Changes to a minibinder against profilin

The target is profilin from a flowering plant (Mesangiospermae).

Target sequence: MSWQTYVDDHLMCDIEGQHLTSAAIVGFDGSVWAQSEGFPQFKSGEITSIMNDFAEPGSLAPTGLYLGGTKYMVIQGEPGVVIRGKKGSGGVTVKKTNMALIIELFYDEPMAPGQCNMVVERLGDYLIEQGY

Starting binder sequence: SKKERKRRLYDRIIKELEEKLKKEKASEKEKKIQEKLIEQLEEIVEEILESGSGQSPKVREKTKRSFRLMRELPEEQRSLFFPALMRIFAIAGQ

Predicted structure:
């Protein structure tokens, strides 16, 4: 199964005729292994800042989580494992595996933070179980 | 109710998965693994409905067991199970 298939068939899975907005699987160095259409292009330093928070949990909270220049307020995640962010009715979930970051975002209702979290975090758990 | 609606969606997802699996070429060993995975998915659904959460330790542990069992299936069959499970979790997160 290709990395693009994980994005297209799992992260962008159909949820009652809808799906989350966009997703990517990204190496720790910021290289994009796969992404859905419209996923924002990273700005300099954004992935490094995310990786710093996984290494030292809480480092992003004072400044925010930035993706493609968009700022998300950091909310309760799982230290060293999951970072969650909020912006208005939208949100983002970042799950770290042994080899990659799984990132997915949504902009508005009817999608909900719980759906984004479940899809991203369970895919991450699966990849970890498969040795990734 | 919201719980009854989710149960109907979960049941539909599992039924659709079973129909796709019937069209798949599978050995007798693979069919037995598929049957066990279906039972595990049903257990995950029941636990989600009972606890009201896709995040409970019981759901997470049951899910991990299913991921391990899926490794015993060829990729073509795993690629049917995993999307069904992801849809269940996406609904649970509503």
């Amino acid at each position: 199964m290709s990395w693009q298939t994980y994005v297209d068939d799992h992260l962008m899975c159909d949820i009652e005729g809808q799906h989350l907005t966009s997703a990517a699987i990204v190496g720790f160095d910021g290289s994009v292994w796969a992404q859905s259409e419209g996923f924002p292009q990273f700005k300099s330093g954004e992935i490094t800042s995310i990786m710093n928070d996984f290494a030292e949990p809480g480092s992003l909270a004072p400044t925010g989580l930035y993706l493609g220049g968009t700022k998300y307020m950091v909310i309760q995640g799982e230290p060293g494992v999951v970072i969650r962010g909020k912006k208005g009715s939208g949100g983002v979930t970042v799950k770290k595996t042994n080899m990659a970051l799984i990132i997915e975002l949504f902009y508005d209702e009817p999608m909900a933070p719980g759906q984004c979290n479940m899809v991203v975090e369970r895919l991450g758990d699966y990849l970890i179980e498969q040795g990734y | 109710s919201k719980k009854e609606r989710k149960r109907r969606l979960y049941d539909r997802i599992i039924k659709e998965l079973e129909e796709k699996l019937k069209k798949e070429k599978a050995s007798e060993k693979e069919k037995k693994i598929q049957e066990k995975l279906i039972e595990q998915l049903e257990e995950i659904v029941e636990e989600i409905l009972e606890s009201g959460s896709g995040q409970s330790p019981k759901v997470r542990e049951k899910t991990k067991r299913s991921f391990r069992l899926m490794r015993e299936l060829p990729e073509e069959q795993r690629s049917l199970f995993f999307p069904a499970l992801m849809r269940i979790f996406a609904i649970a997160g509503q």

All structures and effects on binding described here are computed, not measured.

1. Problem: What does F67Y, in binder helix 3, do to the starting design, our first reference? Solution: The modelled interface is about as good, so the reference stays. Both rings lie against target D125, Y126 and E129. The added hydroxyl hydrogen-bonds to the target R122 backbone, without evident benefit.

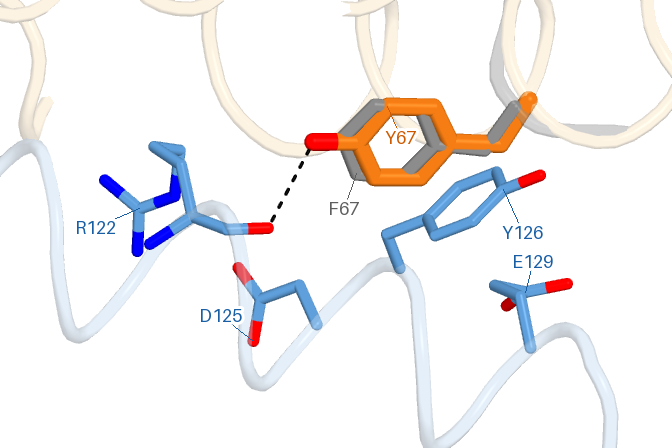
F67Y, old side chain gray and new orange, with target R122, D125, Y126 and E129 in blue. Only one of the repeated predictions is pictured each time, with dashes for its possible hydrogen bonds; a bond that most other predictions lack is treated as absent in the text.

2. Problem: How does K64R in helix 3 fare? Solution: It is level by the score and is not kept. Either positive side chain only grazes target E129, which loses its salt bridge with binder R71.

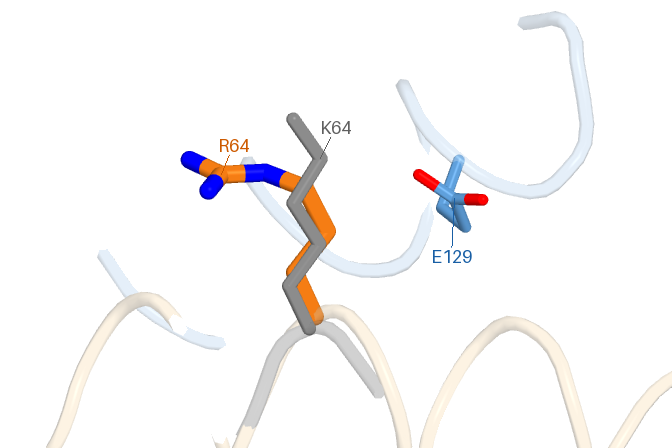
K64R beside target E129.

3. Problem: What follows from P83L in helix 4? Solution: The modelled interface improves, and this variant becomes the reference. Proline rests on target H10, whereas leucine only brushes D9, H10 and C13, so contacts do not explain the gain. Removing proline may steady the helix.

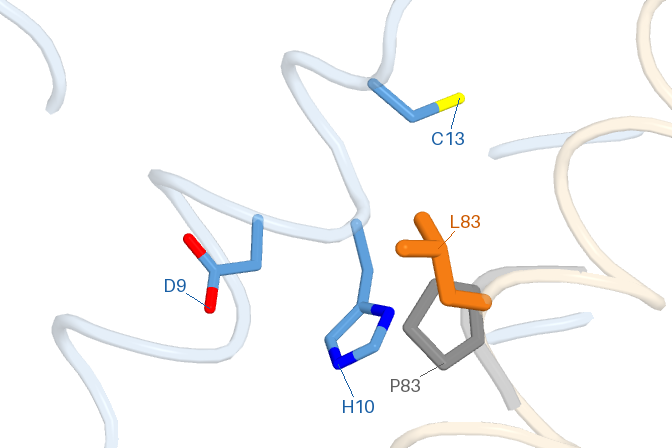
P83L with target D9, H10 and C13.

4. Problem: What is the effect of E75V in helix 4? Solution: The modelled interface holds steady, and the reference stands. Glutamate lies against target M1 and hydrogen-bonds to its backbone. Valine hardly reaches it, suggesting that this contact is dispensable.

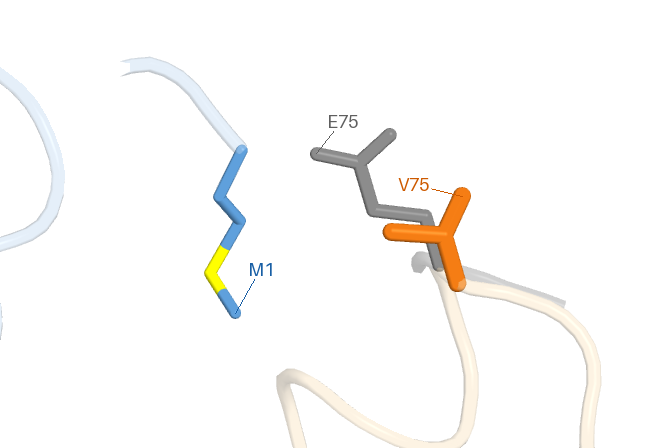
E75V beside target M1.

5. Problem: How does R71H in helix 3 compare? Solution: It roughly ties by the score and is set aside. Arginine skims target E129 and Q130. Histidine settles against Q130, and binder R60 gains a salt bridge to target D125, with no net advantage.

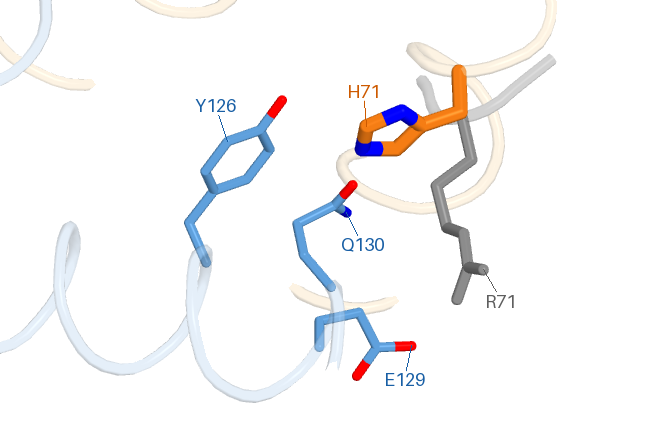
R71H with target Y126, E129 and Q130.

6. Problem: What happens with L9I in helix 1 plus K62L and F67Y in helix 3? Solution: The variant is superior by the score, and all three changes carry forward. Binder position 9 still meets target E16, position 62 has no lasting contact, and Y67 again bonds to the target R122 backbone. Target E16 trades a hydrogen bond from binder Q94 for a salt bridge with binder R12. F67Y alone was neutral earlier, and no single change can be credited.

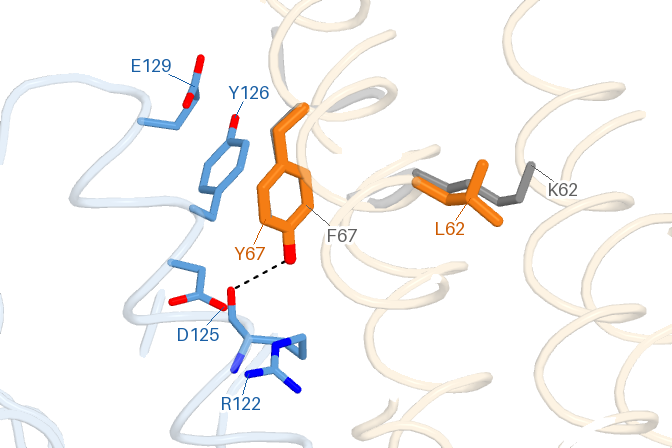
F67Y and K62L with target R122, D125, Y126 and E129.

7. Problem: What comes of M70Y in helix 3 with F89Y and A90S in helix 4? Solution: The modelled interface deteriorates sharply, and none is kept. Position 70 still grazes target Y126, ring 89 still covers target M118 and R122, and serine adds a hydrogen bond to target Q115. These contacts leave the loss unexplained, though new hydroxyls near nonpolar target I15 and M118 may be costly to bury.

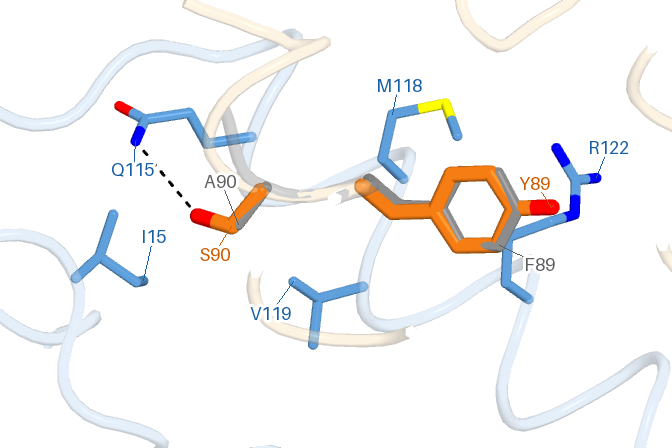
A90S and F89Y with target I15, Q115, M118, V119 and R122.

8. Problem: How do G54V in a loop, Y67W in helix 3 and S79L in helix 4 fare together? Solution: The variant is far inferior by the score and is dropped. Valine reaches target M118 and R122, and leucine meets target M1, but tryptophan loses the bond to the R122 backbone. Binder Q55 also leaves target M118 and E121, and binder R60 loses its salt bridge to target E78. Added bulk may displace these polar contacts.

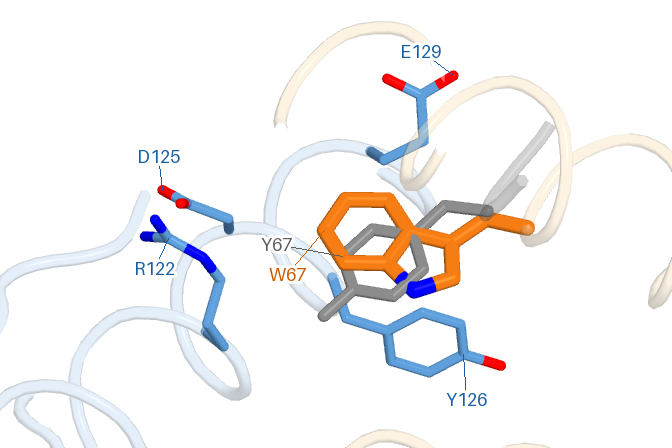
Y67W with target R122, D125, Y126 and E129.

9. Problem: What about Q55D in the loop with R78A and I91V in helix 4? Solution: The modelled interface is comparable, leaving the reference in place. Glutamine touches target M118 and hydrogen-bonds to E121 and R122. Aspartate forms a salt bridge with R122 but sits near negative target E78 and E121, so attraction and repulsion may cancel. Binder R78 and I91 have little contact to lose.

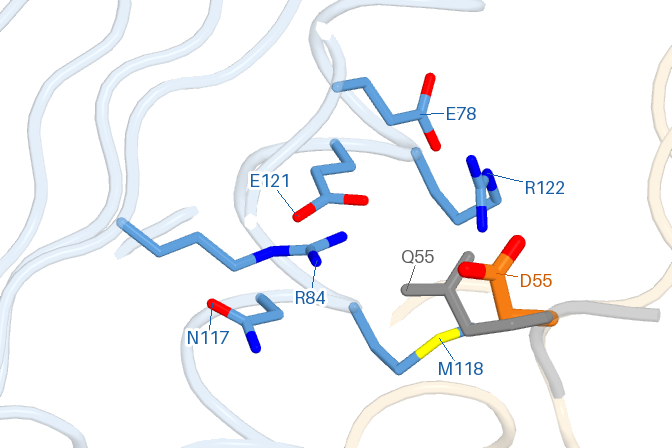
Q55D with target E78, M118, E121 and R122.

10. Problem: What results from R60Q in helix 3 with L83S and G93A in helix 4? Solution: By the score this variant is much inferior, and it is discarded. Glutamine gives up the salt bridge to target E78, while serine bonds to the target D9 backbone. Alanine presses against target G114, Q115 and M118, and binder positions 90 and 93 lose their backbone hydrogen bonds to Q115. The extra methyl may pry the helix end away, though its effect is not isolated.

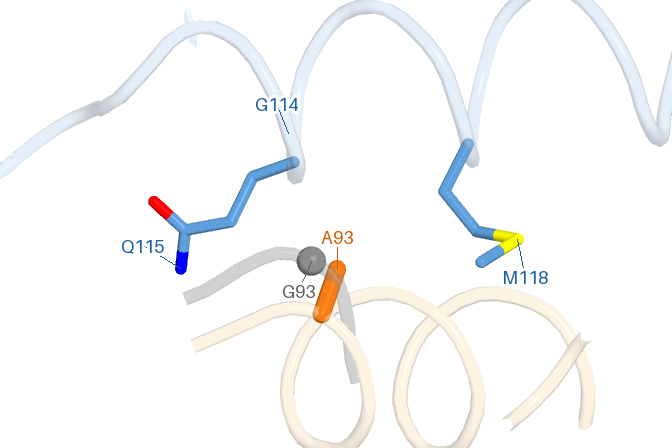
G93A with target G114, Q115 and M118.

11. Problem: What does K64R in helix 3 do on the present reference? Solution: The modelled interface is essentially unchanged, and lysine stays. It has no persistent contact here, and arginine only skims target E129, probably too lightly to matter.

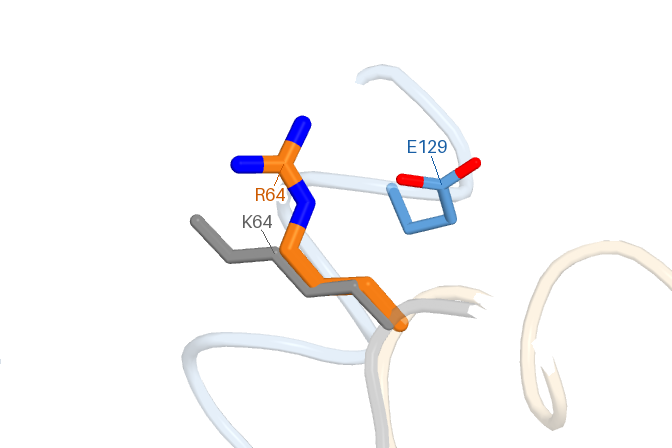
K64R near target E129.

12. Problem: How does R68N in helix 3 combine with E75W and F89L in helix 4? Solution: The modelled interface deteriorates greatly, so the reference remains. Asparagine loses arginine's salt bridge to target E129, and binder Y67 and R71 lose contacts there too. Tryptophan trades the bond to the target M1 backbone for packing against M1 and Y6, while binder F82 leaves Y6. Leucine still meets target M118 and R122. Loosening around E129 is one plausible cause among these.

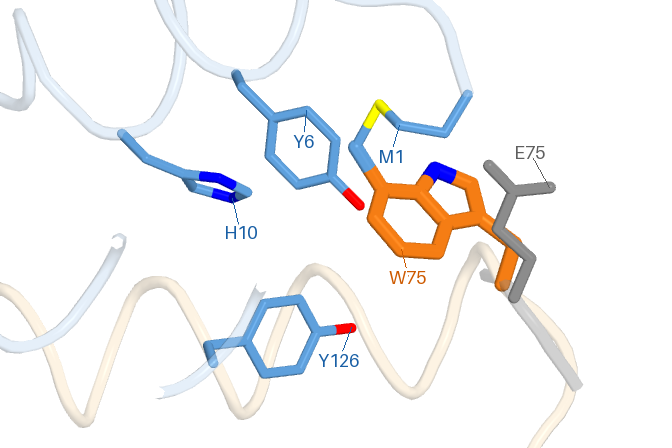
E75W with target M1, Y6, H10 and Y126.

13. Problem: Where does E75L in helix 4 lead? Solution: The variant is on a par by the score and is not adopted. Nonpolar contact with target M1 replaces the hydrogen bond to its backbone, and binder R78 bonds to target Q130. As with valine, the position appears tolerant.

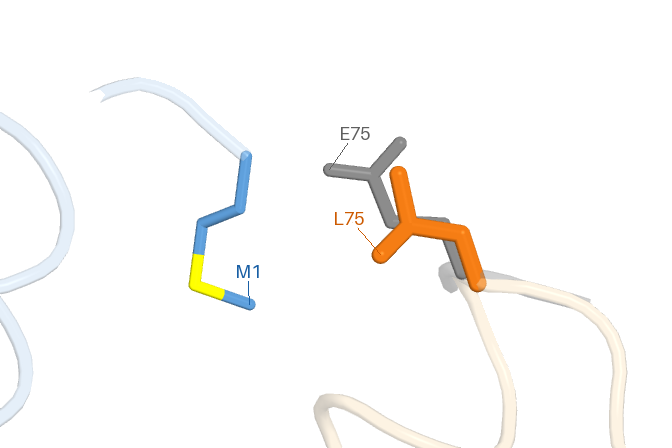
E75L beside target M1.

14. Problem: What does R87E in helix 4 do? Solution: The modelled interface deteriorates severely, and arginine is retained. Its hydrogen bond to the target D14 backbone disappears, and binder I9 and R12 lose hold of target E16. Glutamate is probably repelled by this acidic loop.

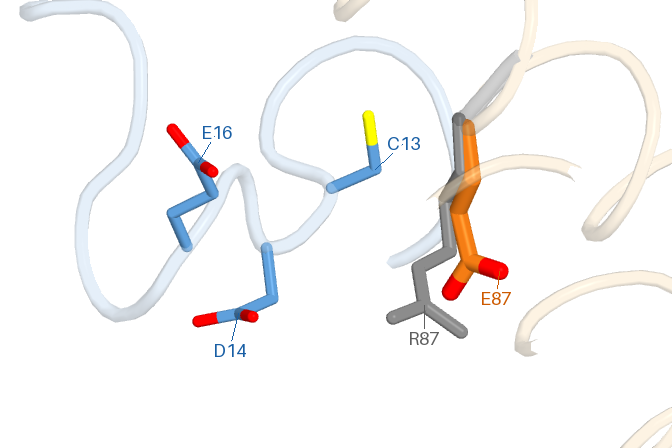
R87E with target C13, D14 and E16.

15. Problem: How does F82L in helix 4 turn out? Solution: It is superior by the score and becomes the reference. Like phenylalanine, leucine nestles among target Y6, H10, L123 and Y126. Binder S79 now engages target M1 and H10, and binder R60 pairs with target D125, although binder Q55 loses its bond to target E121. The smaller side chain may let the helix seat better.

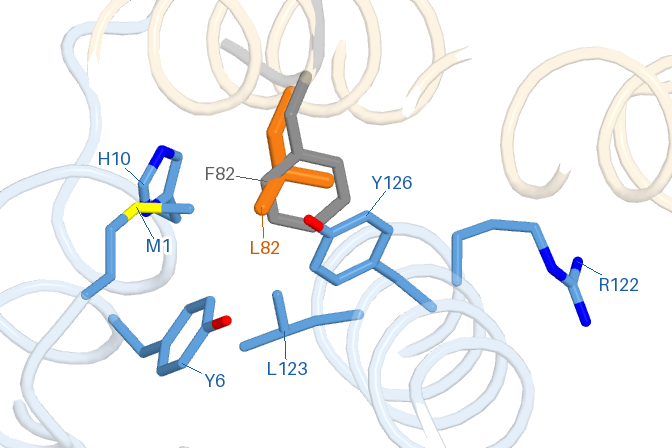
F82L with target Y6, H10, L123 and Y126.

16. Problem: What follows from I91L in helix 4? Solution: The modelled interface neither gains nor loses appreciably, and isoleucine stays. Faint contact with target I15 and E16 gives way to faint contact with Q115, suggesting a peripheral position.

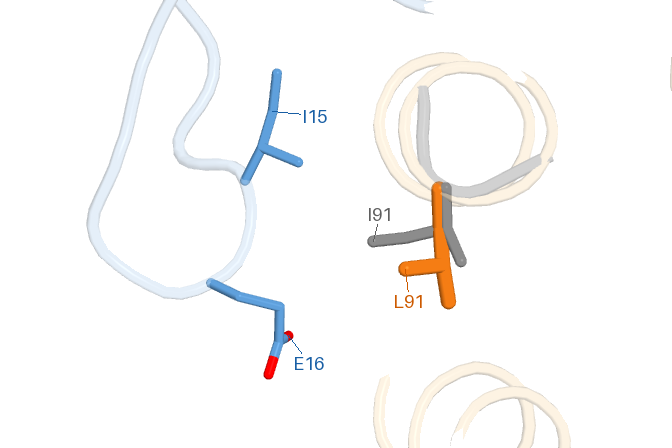
I91L with target I15 and E16.

17. Problem: What comes of R12L, R60V and R87K, in helices 1, 3 and 4 respectively? Solution: The variant is about equal by the score and is not carried forward. The arginines' salt bridges to target E16, E78 and D125 vanish, as does the bond to the D14 backbone. Binder R5 takes over the pairing with E16, and lysine keeps position 87 positive, which may compensate. Valine also removes a positive charge from beside target K95 and R122.

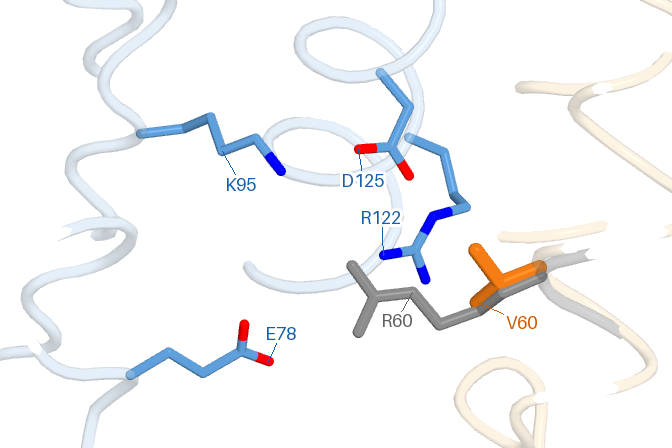
R60V with target E78, K95, R122 and D125.

18. Problem: What is the effect of M86W in helix 4? Solution: The modelled interface deteriorates, so methionine remains. It fits among target H10, V119, R122 and L123. Tryptophan exchanges V119 for Y126, while binder R68, M70 and S79 lose packing against target E129, Y126 and M1 respectively. The rigid ring is probably too bulky here.

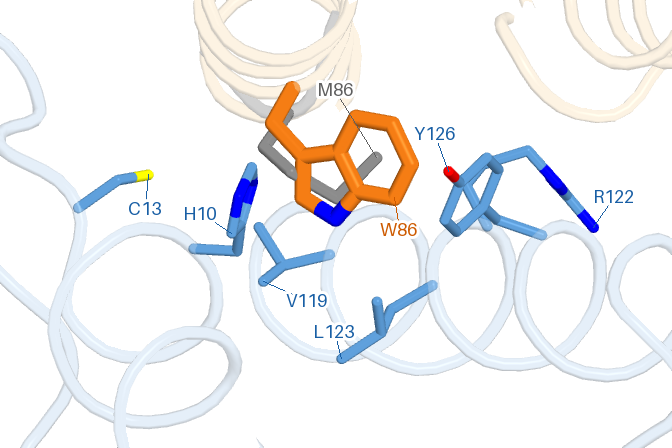
M86W with target H10, V119, R122, L123 and Y126.

The best design is variant 15, carrying L9I, K62L, F67Y, F82L and P83L. It is far superior to the start by the score, and its interface is predicted with confidence.

Final binder sequence: SKKERKRRIYDRIIKELEEKLKKEKASEKEKKIQEKLIEQLEEIVEEILESGSGQSPKVRELTKRSYRLMRELPEEQRSLFLLALMRIFAIAGQ

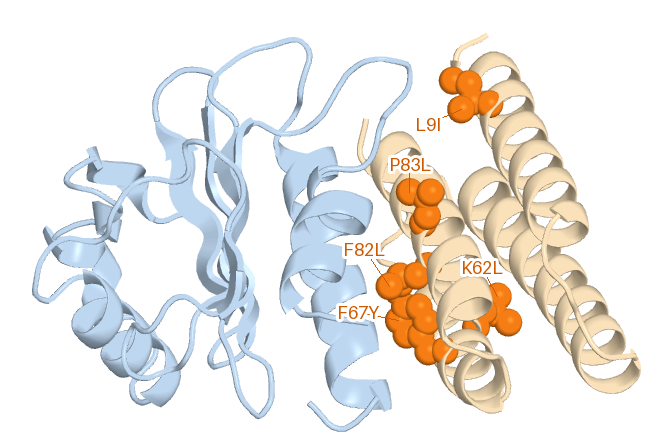
The final complex, with the target pale blue, the binder pale orange and side chains that differ from the start as orange spheres.

The predictions favor an interface carried by binder helices 3 and 4. In helix 4, medium-sized nonpolar L82 and M86 suit the surface around target H10 and L123 better than the aromatics compared with them. Leucine is preferred to proline at 83, and position 87 appears to need a positive charge beside target D14 and E16. Binder F89 covers target M118 and R122, while small A90 and G93 bond through their backbones to target Q115. In helix 3, Y67 and R68 lie along the target stretch from R122 to E129. Support for these last five binder residues comes only from combined changes.

Binder positions 64, 71, 75 and 91 tolerate the single changes tried. The predictions argue against glutamate at 87 and tryptophan at 86 and, less certainly, against tryptophan at 67 or added bulk or polarity at 89, 90 and 93.